# Side-chain edits in a minibinder against a YbaB/EbfC family protein

The target was a YbaB/EbfC DNA-binding family protein from Pseudonocardiaceae.

Target sequence: MLGQDPIKAGEQLQRFAENLQQKAQRYSALHQRLGSVGVTERSAGGEVTVTVDANGVLTDLELSERTKGMDPAMVSATIMSCLRQAQAKLREQVATLVHETVGDDPAGNNIVNQYAERFPDPVDEDGDDPSLRELSIGRLEDESAERKPEPRRPRPRPLEDEDDDLGGGSILRR

Starting binder: QSLKEIFENRMKEIKEFFAKIKERFEESGKDNPIFKELYKKFYDEMKKEAEEFEKEFYEFFKKEEEKEEKKKK

Predicted complex (target, then binder):
């Protein structure tokens, strides 16, 4: 590789530098596009509309006249369901955007995984859709068990990566 | 123009580019924790790759210098 031809070694250095620059440009573009992502979701009956930003933070909440006849507990549940659905859509949009912008790359996949970790699919709601998912039968535990392999992944977040500001609070509001 | 000097100049340019990218991300990062994490992961990986590549090149130059000393003996 390096030791036998200065011109080829120089070309390899140039190619390395170009690849790093192209990768940096793609992630800069991803950063800009992520900054404009947002989701507005409405409840099925139109009682609640929520909007979340790219962080999954609720930035707008609208309650229609239809909520006046609802129990407060039902309004609360509807808001939370709508919020979770909005966050699930955000996760999907982010995954699509990442793959479109940077392709199948480890750093991009890490971001997609972080969104999936923070905004998991709503489970065990009516939308369970067990007729379709019943096939994954023997895996009920793996999805709802919470036994995730975490115990085997000792370092969920080194101090510098996620423990800093990303502790639950920063995601919800800040 | 030695290969070592060309390498060092190019690595300097790459490090300056990383510094500009880091500054740009911090300037536009806002208070979005996921964006902060995005550029942290990316920056750390790119820096690590550049440092490993730089290390390999300096090891190569060290071996070439040792070969030249042996020839002069």
């Amino acid at each position: 590789m390096l030791g036998q031809d200065p011109i080829k070694a120089g070309e390899q250095l140039q190619r390395f530098a170009e690849n790093l620059q192209q990768k940096a440009q793609r992630y800069s573009a991803l950063h800009q596009r992520l900054g404009s992502v947002g989701v507005t979701e409405r409840s099925a009956g139109g009682e609640v509309t929520v909007t979340v930003d790219a962080n999954g933070v609720l930035t707008d909440l609208e309650l229609s006249e239809r909520t006046k006849g609802m129990d407060p507990a039902m309004v609360s549940a509807t808001i939370m369901s709508c919020l979770r659905q909005a966050q699930a859509k955000l996760r999907e949009q982010v995954a699509t955007l990442v793959h479109e912008t940077v392709g199948d790359d480890p750093a991009g996949n890490n971001i997609v995984n972080q969104y999936a970790e923070r905004f998991p699919d709503p489970v065990d709601e009516d939308g369970d859709d067990p007729s379709l998912r019943e096939l994954s039968i023997g895996r009920l535990e793996d999805e709802s068990a919470e036994r995730k392999p975490e115990p085997r992944r000792p370092r969920p977040r080194p101090l510098e990566d996620e423990d800093d500001d990303l502790g639950g609070g920063s995601i919800l509001r800040r | 123009q030695s290969l070592k000097e060309i390498f060092e100049n190019r690595m300097k340019e790459i490090k300056e580019f990383f510094a500009k990218i880091k500054e740009r991300f911090e300037e536009s990062g806002k208070d979005n924790p996921i964006f902060k994490e995005l550029y942290k992961k990316f920056y750390d990986e790119m820096k690590k790759e550049a440092e490993e590549f730089e290390k390999e090149f300096y090891e190569f130059f060290k071996k070439e210098e040792e070969k030249e000393e042996k020839k002069k003996k």

All structures and binding effects described here came from computation rather than measurement.

## 1. Positions 34 and 40

The first candidate changed I to E at position 34 and K to N at position 40, both in the binder's second helix. I34 had packed against target N55, Y115 and R118, while K40 had no steady contact.

With these edits in place, predicted binding was about the same, and the starting design remained the current lead. E34 kept Y115 and formed a salt bridge with R118, which may have offset the lost packing. N40 stayed off the interface.

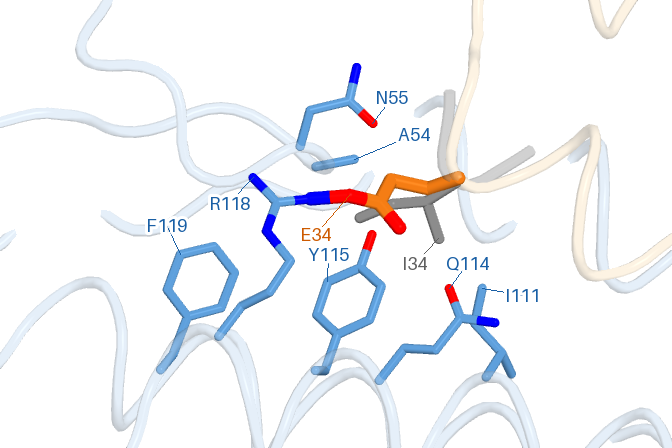
I to E at position 34 near target N55, Y115 and R118, with the old side chain gray, the new one orange and target residues blue. Here and below, any dashes link polar atoms that lie close in one sampled model; some don't hold up in repeat predictions, and the text doesn't count them.

## 2. Positions 42 and 49

Two second-helix edits followed: F to D at position 42 and E to K at position 49. F42 had rested on target K23, A24 and Y27, and E49 had formed a salt bridge with K23.

Predicted engagement fell sharply, and the candidate was dropped. The binder could not be placed reliably, so its new contacts were unknown. Losing an aromatic ring and bringing a positive charge near target K23 were both plausible causes.

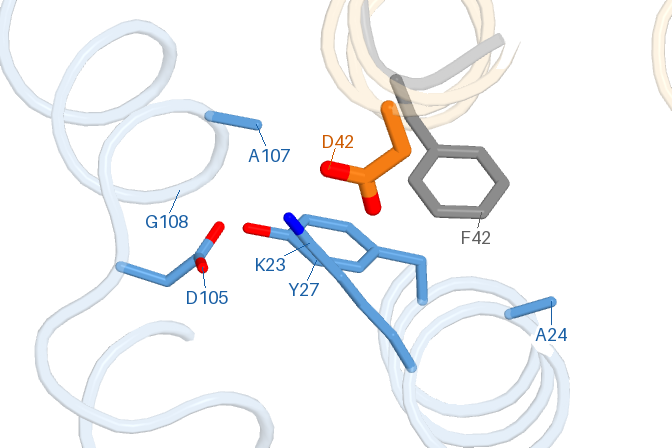
F to D at position 42, overlaid on the earlier pose, near target K23, A24 and Y27.

## 3. Positions 10 and 60

This candidate combined R to N at position 10 with F to W at position 60. In the first helix, R10 had lain against target L13 and A17 and hydrogen-bonded to Q14. In the second, F60 had touched target L2 and G3.

Modelled binding was reduced, with an uncertain pose, and neither edit was kept. Asparagine may have been too short to replace arginine, or tryptophan too bulky for its site.

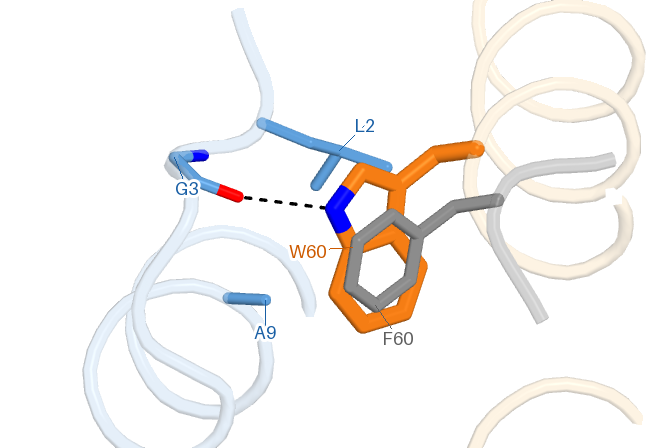
F to W at position 60 beside target L2, G3 and A9.

## 4. Positions 31 and 38

The edits were D to I at position 31, in the binder's loop, and L to N at position 38, in its second helix. D31 had only grazed target N55, whereas L38 had contacted target Y27, L30 and I111.

Predicted binding held, so the current lead stood. In a shifted pose, the I31 backbone hydrogen-bonded to N55, and N38 met target N110 and I111 and hydrogen-bonded to Q114. These polar contacts may have replaced the lost hydrophobic ones.

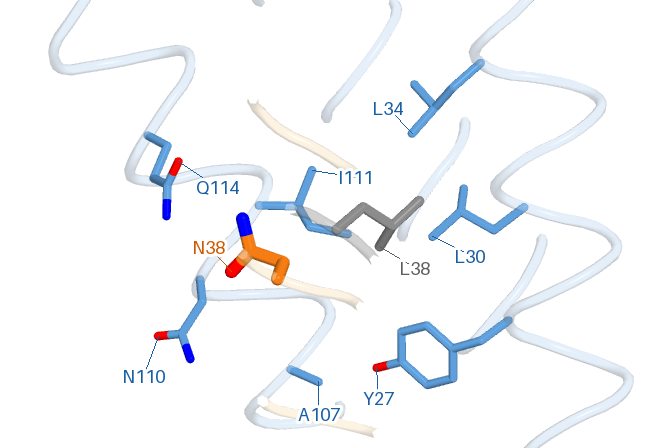
L to N at position 38 among target Y27, L30, N110, I111 and Q114.

## 5. Positions 34 and 64

Next came I to F at position 34 and E to Y at position 64. I34 had sat against target N55, Y115 and R118, and E64, late in the second helix, had no lasting contact.

With both edits, the binder was predicted to bind better and became the current lead. F34 kept the old partners and added target I111, Q114 and F119, while Y64 packed on target P6. Added aromatic surface at either end of the interface could have explained the gain.

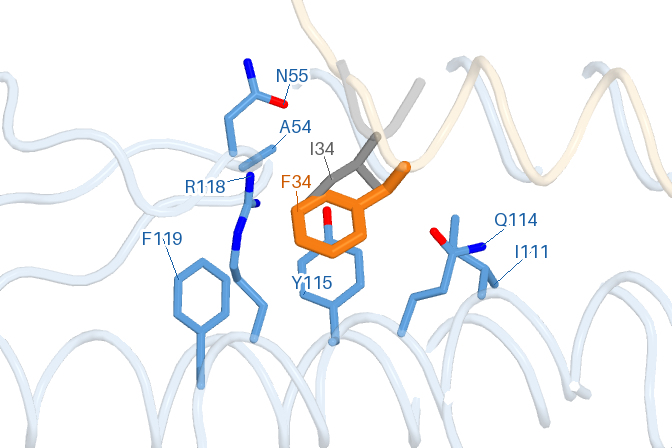
I to F at position 34 near target N55, I111, Q114, Y115, R118 and F119.

## 6. Positions 17 and 34

This candidate carried F to W at position 17 and F to L at position 34. F17, in the first helix, had touched target Q21, and F34 had spanned the patch around target Y115.

Computed engagement was comparable to that of the current lead, which was retained. The pose moved, W17 added target A24, and L34 kept only Y115 and R118. Either the two effects cancelled or the wider reach of F34 mattered little.

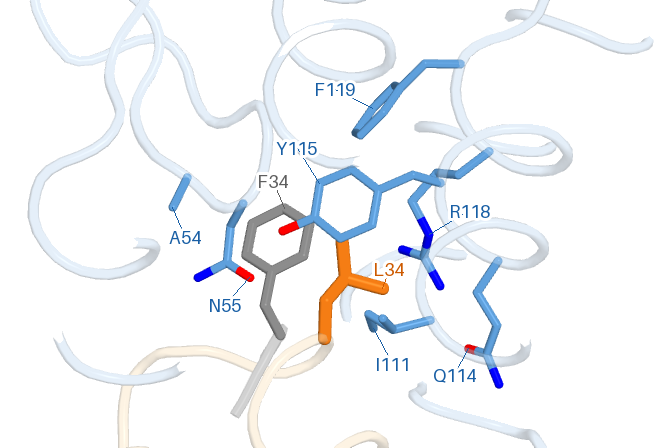
F to L at position 34 near target Y115 and R118, with the old binder overlaid on the new pose.

## 7. Positions 25 and 64

The edits were F to S at position 25 and Y to M at position 64. F25, late in the first helix, had covered target Y27 and S28, and Y64 had rested on target P6.

Binding after these edits was predicted to be weaker, and they were discarded. Neither new residue held a steady contact, and binder F34 lost target N55 and I111. Reduced packing in both regions was the likely cause.

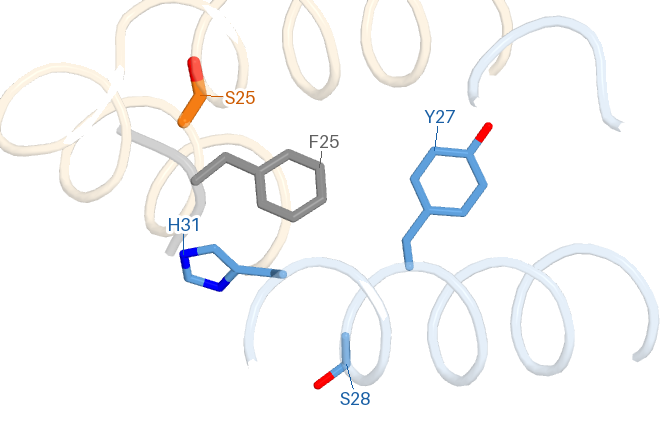
F to S at position 25 facing target Y27, S28 and H31.

## 8. Positions 38 and 57

The second helix received L to R at position 38 and F to E at position 57. L38 had contacted target Y27, A107 and I111, and F57 had touched target A9.

Predicted binding worsened greatly, leaving the current lead in place. No dependable pose emerged. Both edits put a charge against largely nonpolar surface, where shedding water was probably costly.

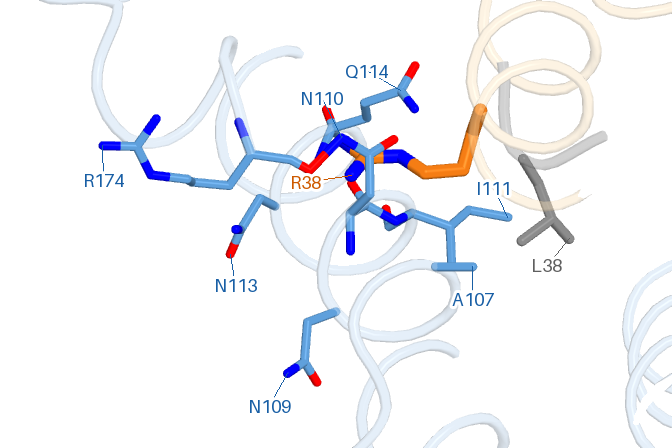
L to R at position 38, overlaid on the earlier pose, near target A107, N110, I111 and Q114.

## 9. Positions 35 and 49

This candidate paired F to E at position 35 with E to W at position 49. F35, early in the second helix, had packed against target H31, L34 and I111, and E49 against target F16.

With these edits, the binder was expected to bind less well, and it was set aside. E35 hydrogen-bonded to H31 and still touched L34 but lost I111, while W49 stayed on F16. A carboxylate beside leucine may have been unfavorable, as may removing the acid near target K23.

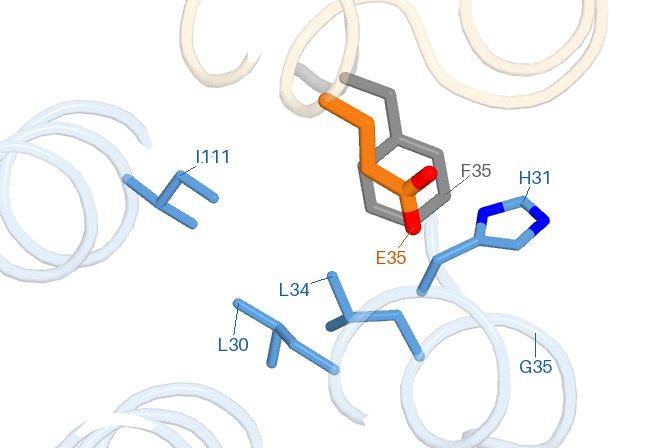
E in place of F at position 35 near target H31, L34 and I111.

## 10. Positions 21, 39 and 50

Three edits came together: I to L at position 21, Y to F at position 39 and A to V at position 50. In the first helix, I21 had touched target A24. In the second, Y39 had no stable contact and A50 had touched target F16.

Modelled engagement improved, and this candidate became the current lead. L21 and V50 kept the same partners, F39 reached target H31, and binder L38 gained target L30. Losing the hydroxyl may have let the ring settle against the target, although no edit was tested alone.

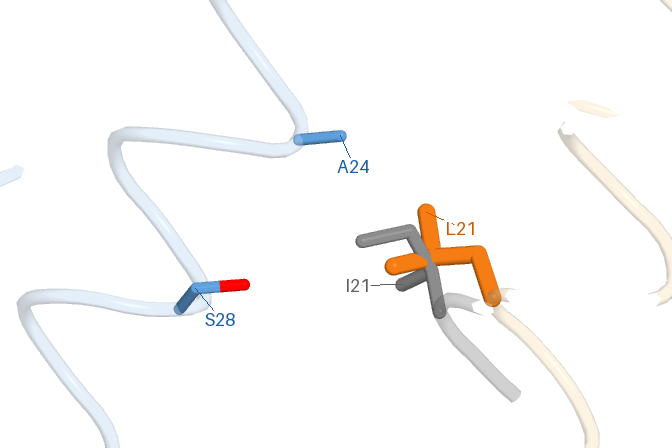
I to L at position 21 beside target A24 and S28.

## 11. Positions 35 and 46

The second-helix edits were F to M at position 35 and M to I at position 46. F35 had lain on target H31, L34 and G35, and M46 on target L20.

Predicted binding rose, and both edits passed into the current lead. M35 only brushed target A54, N55 and Y115, and I46 touched target K23. These contacts did not explain the gain. Repacking may have contributed, since binder L38 exchanged target Y27 for Q114 and Y115, and binder F18 gained target A24.

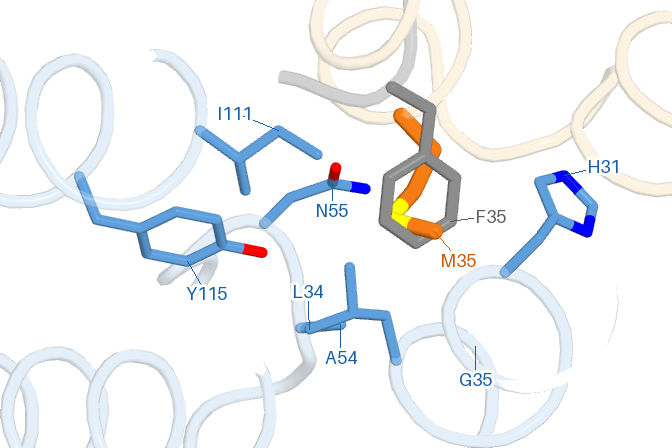
F to M at position 35 near target H31, L34, A54, N55 and Y115.

## 12. Positions 14 and 29

The first helix received I to L at position 14 and G to D at position 29. I14 had contacted target A17, and G29 had no consistent partner.

Binding was predicted to improve, making this candidate the current lead. L14 spread across target F16, A17 and Q21, while D29 touched and hydrogen-bonded to target H31. Leucine's different branching and the new polar contact could each have helped.

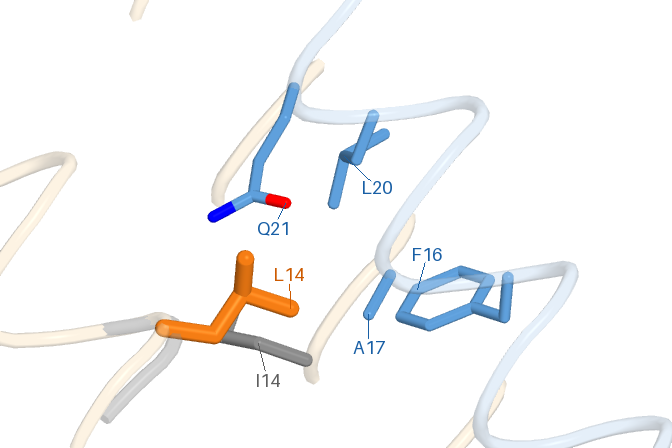
I to L at position 14 against target F16, A17, L20 and Q21.

## 13. Positions 35 and 38

This candidate combined M to I at position 35 with L to F at position 38. M35 now touched target L34, and L38 lay against target I111, Q114 and Y115.

With these edits, predicted binding was far worse, and neither was adopted. I35 made only glancing contacts, F38 kept only I111, and the backbone hydrogen bond between binder E37 and target Q114 was lost. The branched isoleucine or the larger ring may have disturbed a close fit.

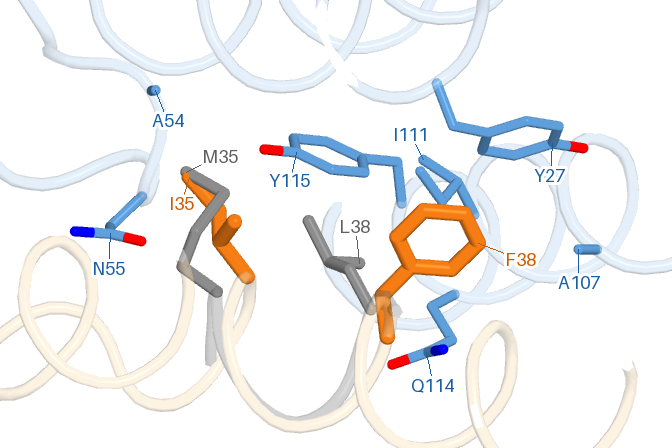
L to F at position 38 and M to I at position 35 near target N55, I111, Q114 and Y115.

## 14. Positions 25 and 36

The edits were F to L at position 25 and K to D at position 36. F25 had covered target Y27, S28 and H31, while K36, in the second helix, had no steady contact.

Predicted engagement was similar, and the current lead was kept. L25 retained only H31, and D36 remained off the interface. Alongside the serine candidate, this suggested that a hydrophobic side chain could suffice at position 25 without a ring.

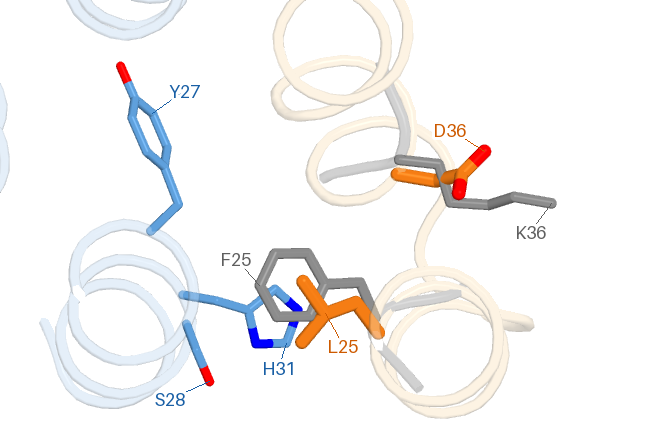
F to L at position 25 and K to D at position 36, with target Y27, S28 and H31.

## 15. Positions 39 and 60

This candidate carried F to N at position 39 and F to L at position 60. F39 had by now contacted target Y27, L30, H31, L34 and I111. F60 had covered target L2 through P6, plus A9.

Computed binding was much weaker, and the edits were dropped. The pose shifted, N39 scarcely reached H31, and L60 had no lasting contact. The smaller side chains probably left two broad patches unfilled, though their separate costs were unresolved.

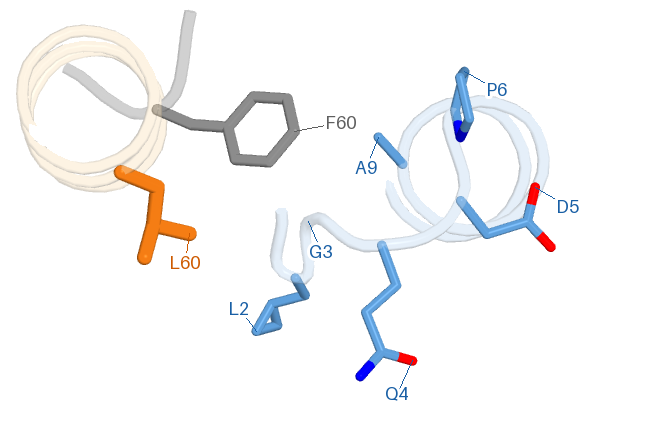
F to L at position 60 beside target L2, G3, Q4, D5, P6 and A9.

## 16. Positions 18 and 29

The first-helix edits were F to I at position 18 and D to S at position 29. F18 had packed against target L20 and A24, and D29 had hydrogen-bonded to target H31.

Predicted binding held, and the current lead was unchanged. I18 kept L20, and S29 preserved the hydrogen bond. A negative charge at position 29 therefore seemed unnecessary.

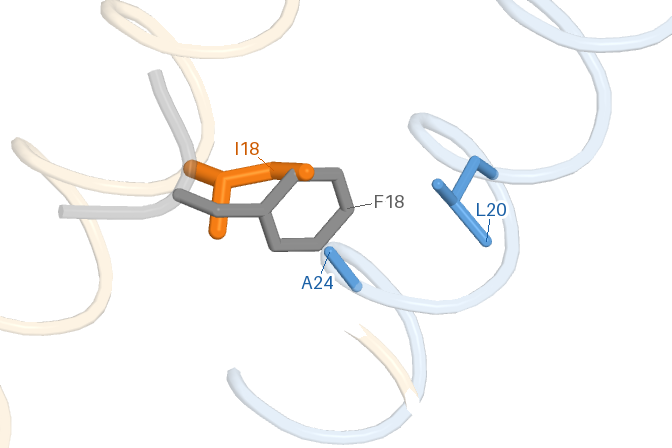
F to I at position 18 near target L20 and A24.

## The best design and what the predictions favored

Candidate 12 was the best overall, accumulating the edits of candidates 5, 10, 11 and 12. It was predicted to bind far better than the starting design, with a confidently modelled interface.

Final binder: QSLKEIFENRMKELKEFFAKLKERFEESDKDNPFMKELFKKFYDEIKKEVEEFEKEFYEFFKKYEEKEEKKKK

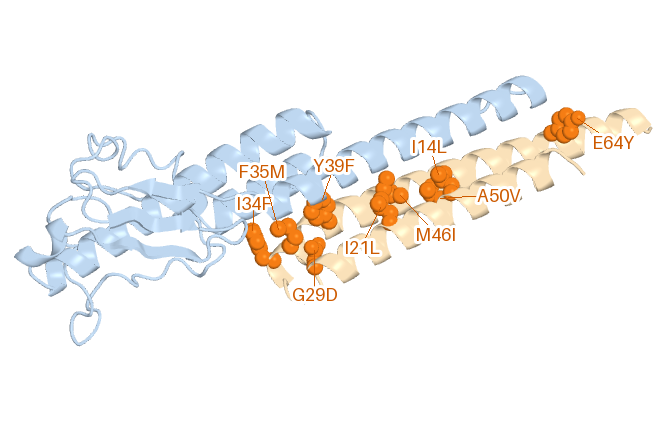
The final complex, with the target pale blue, the binder pale orange and side chains that differ from the start as orange spheres.

Because edits came in groups, preferences at single positions remained inferences. The predictions favored an extended hydrophobic face with three aromatic supports: binder F39 in the patch around target L30, L34 and I111, binder F42 on target K23 and Y27, and binder F57, F60 and Y64 along the target's N-terminal stretch. Between these, binder L14 and V50 packed on target F16. Leucine at position 38, with methionine at 35, suited the surface around target I111 and Y115.

At the edges, the predictions favored an acid at position 49 near target K23 and a hydrogen-bonding side chain at 29 for target H31. Positions 18 and 25 accepted aliphatic replacements, and position 34 tolerated several chemistries.

The combinations to avoid, by these predictions, put charges at positions 35, 38, 42 or 57, small polar residues at 25 or 39, isoleucine at 35 with phenylalanine at 38, or either tryptophan or leucine in place of binder F60.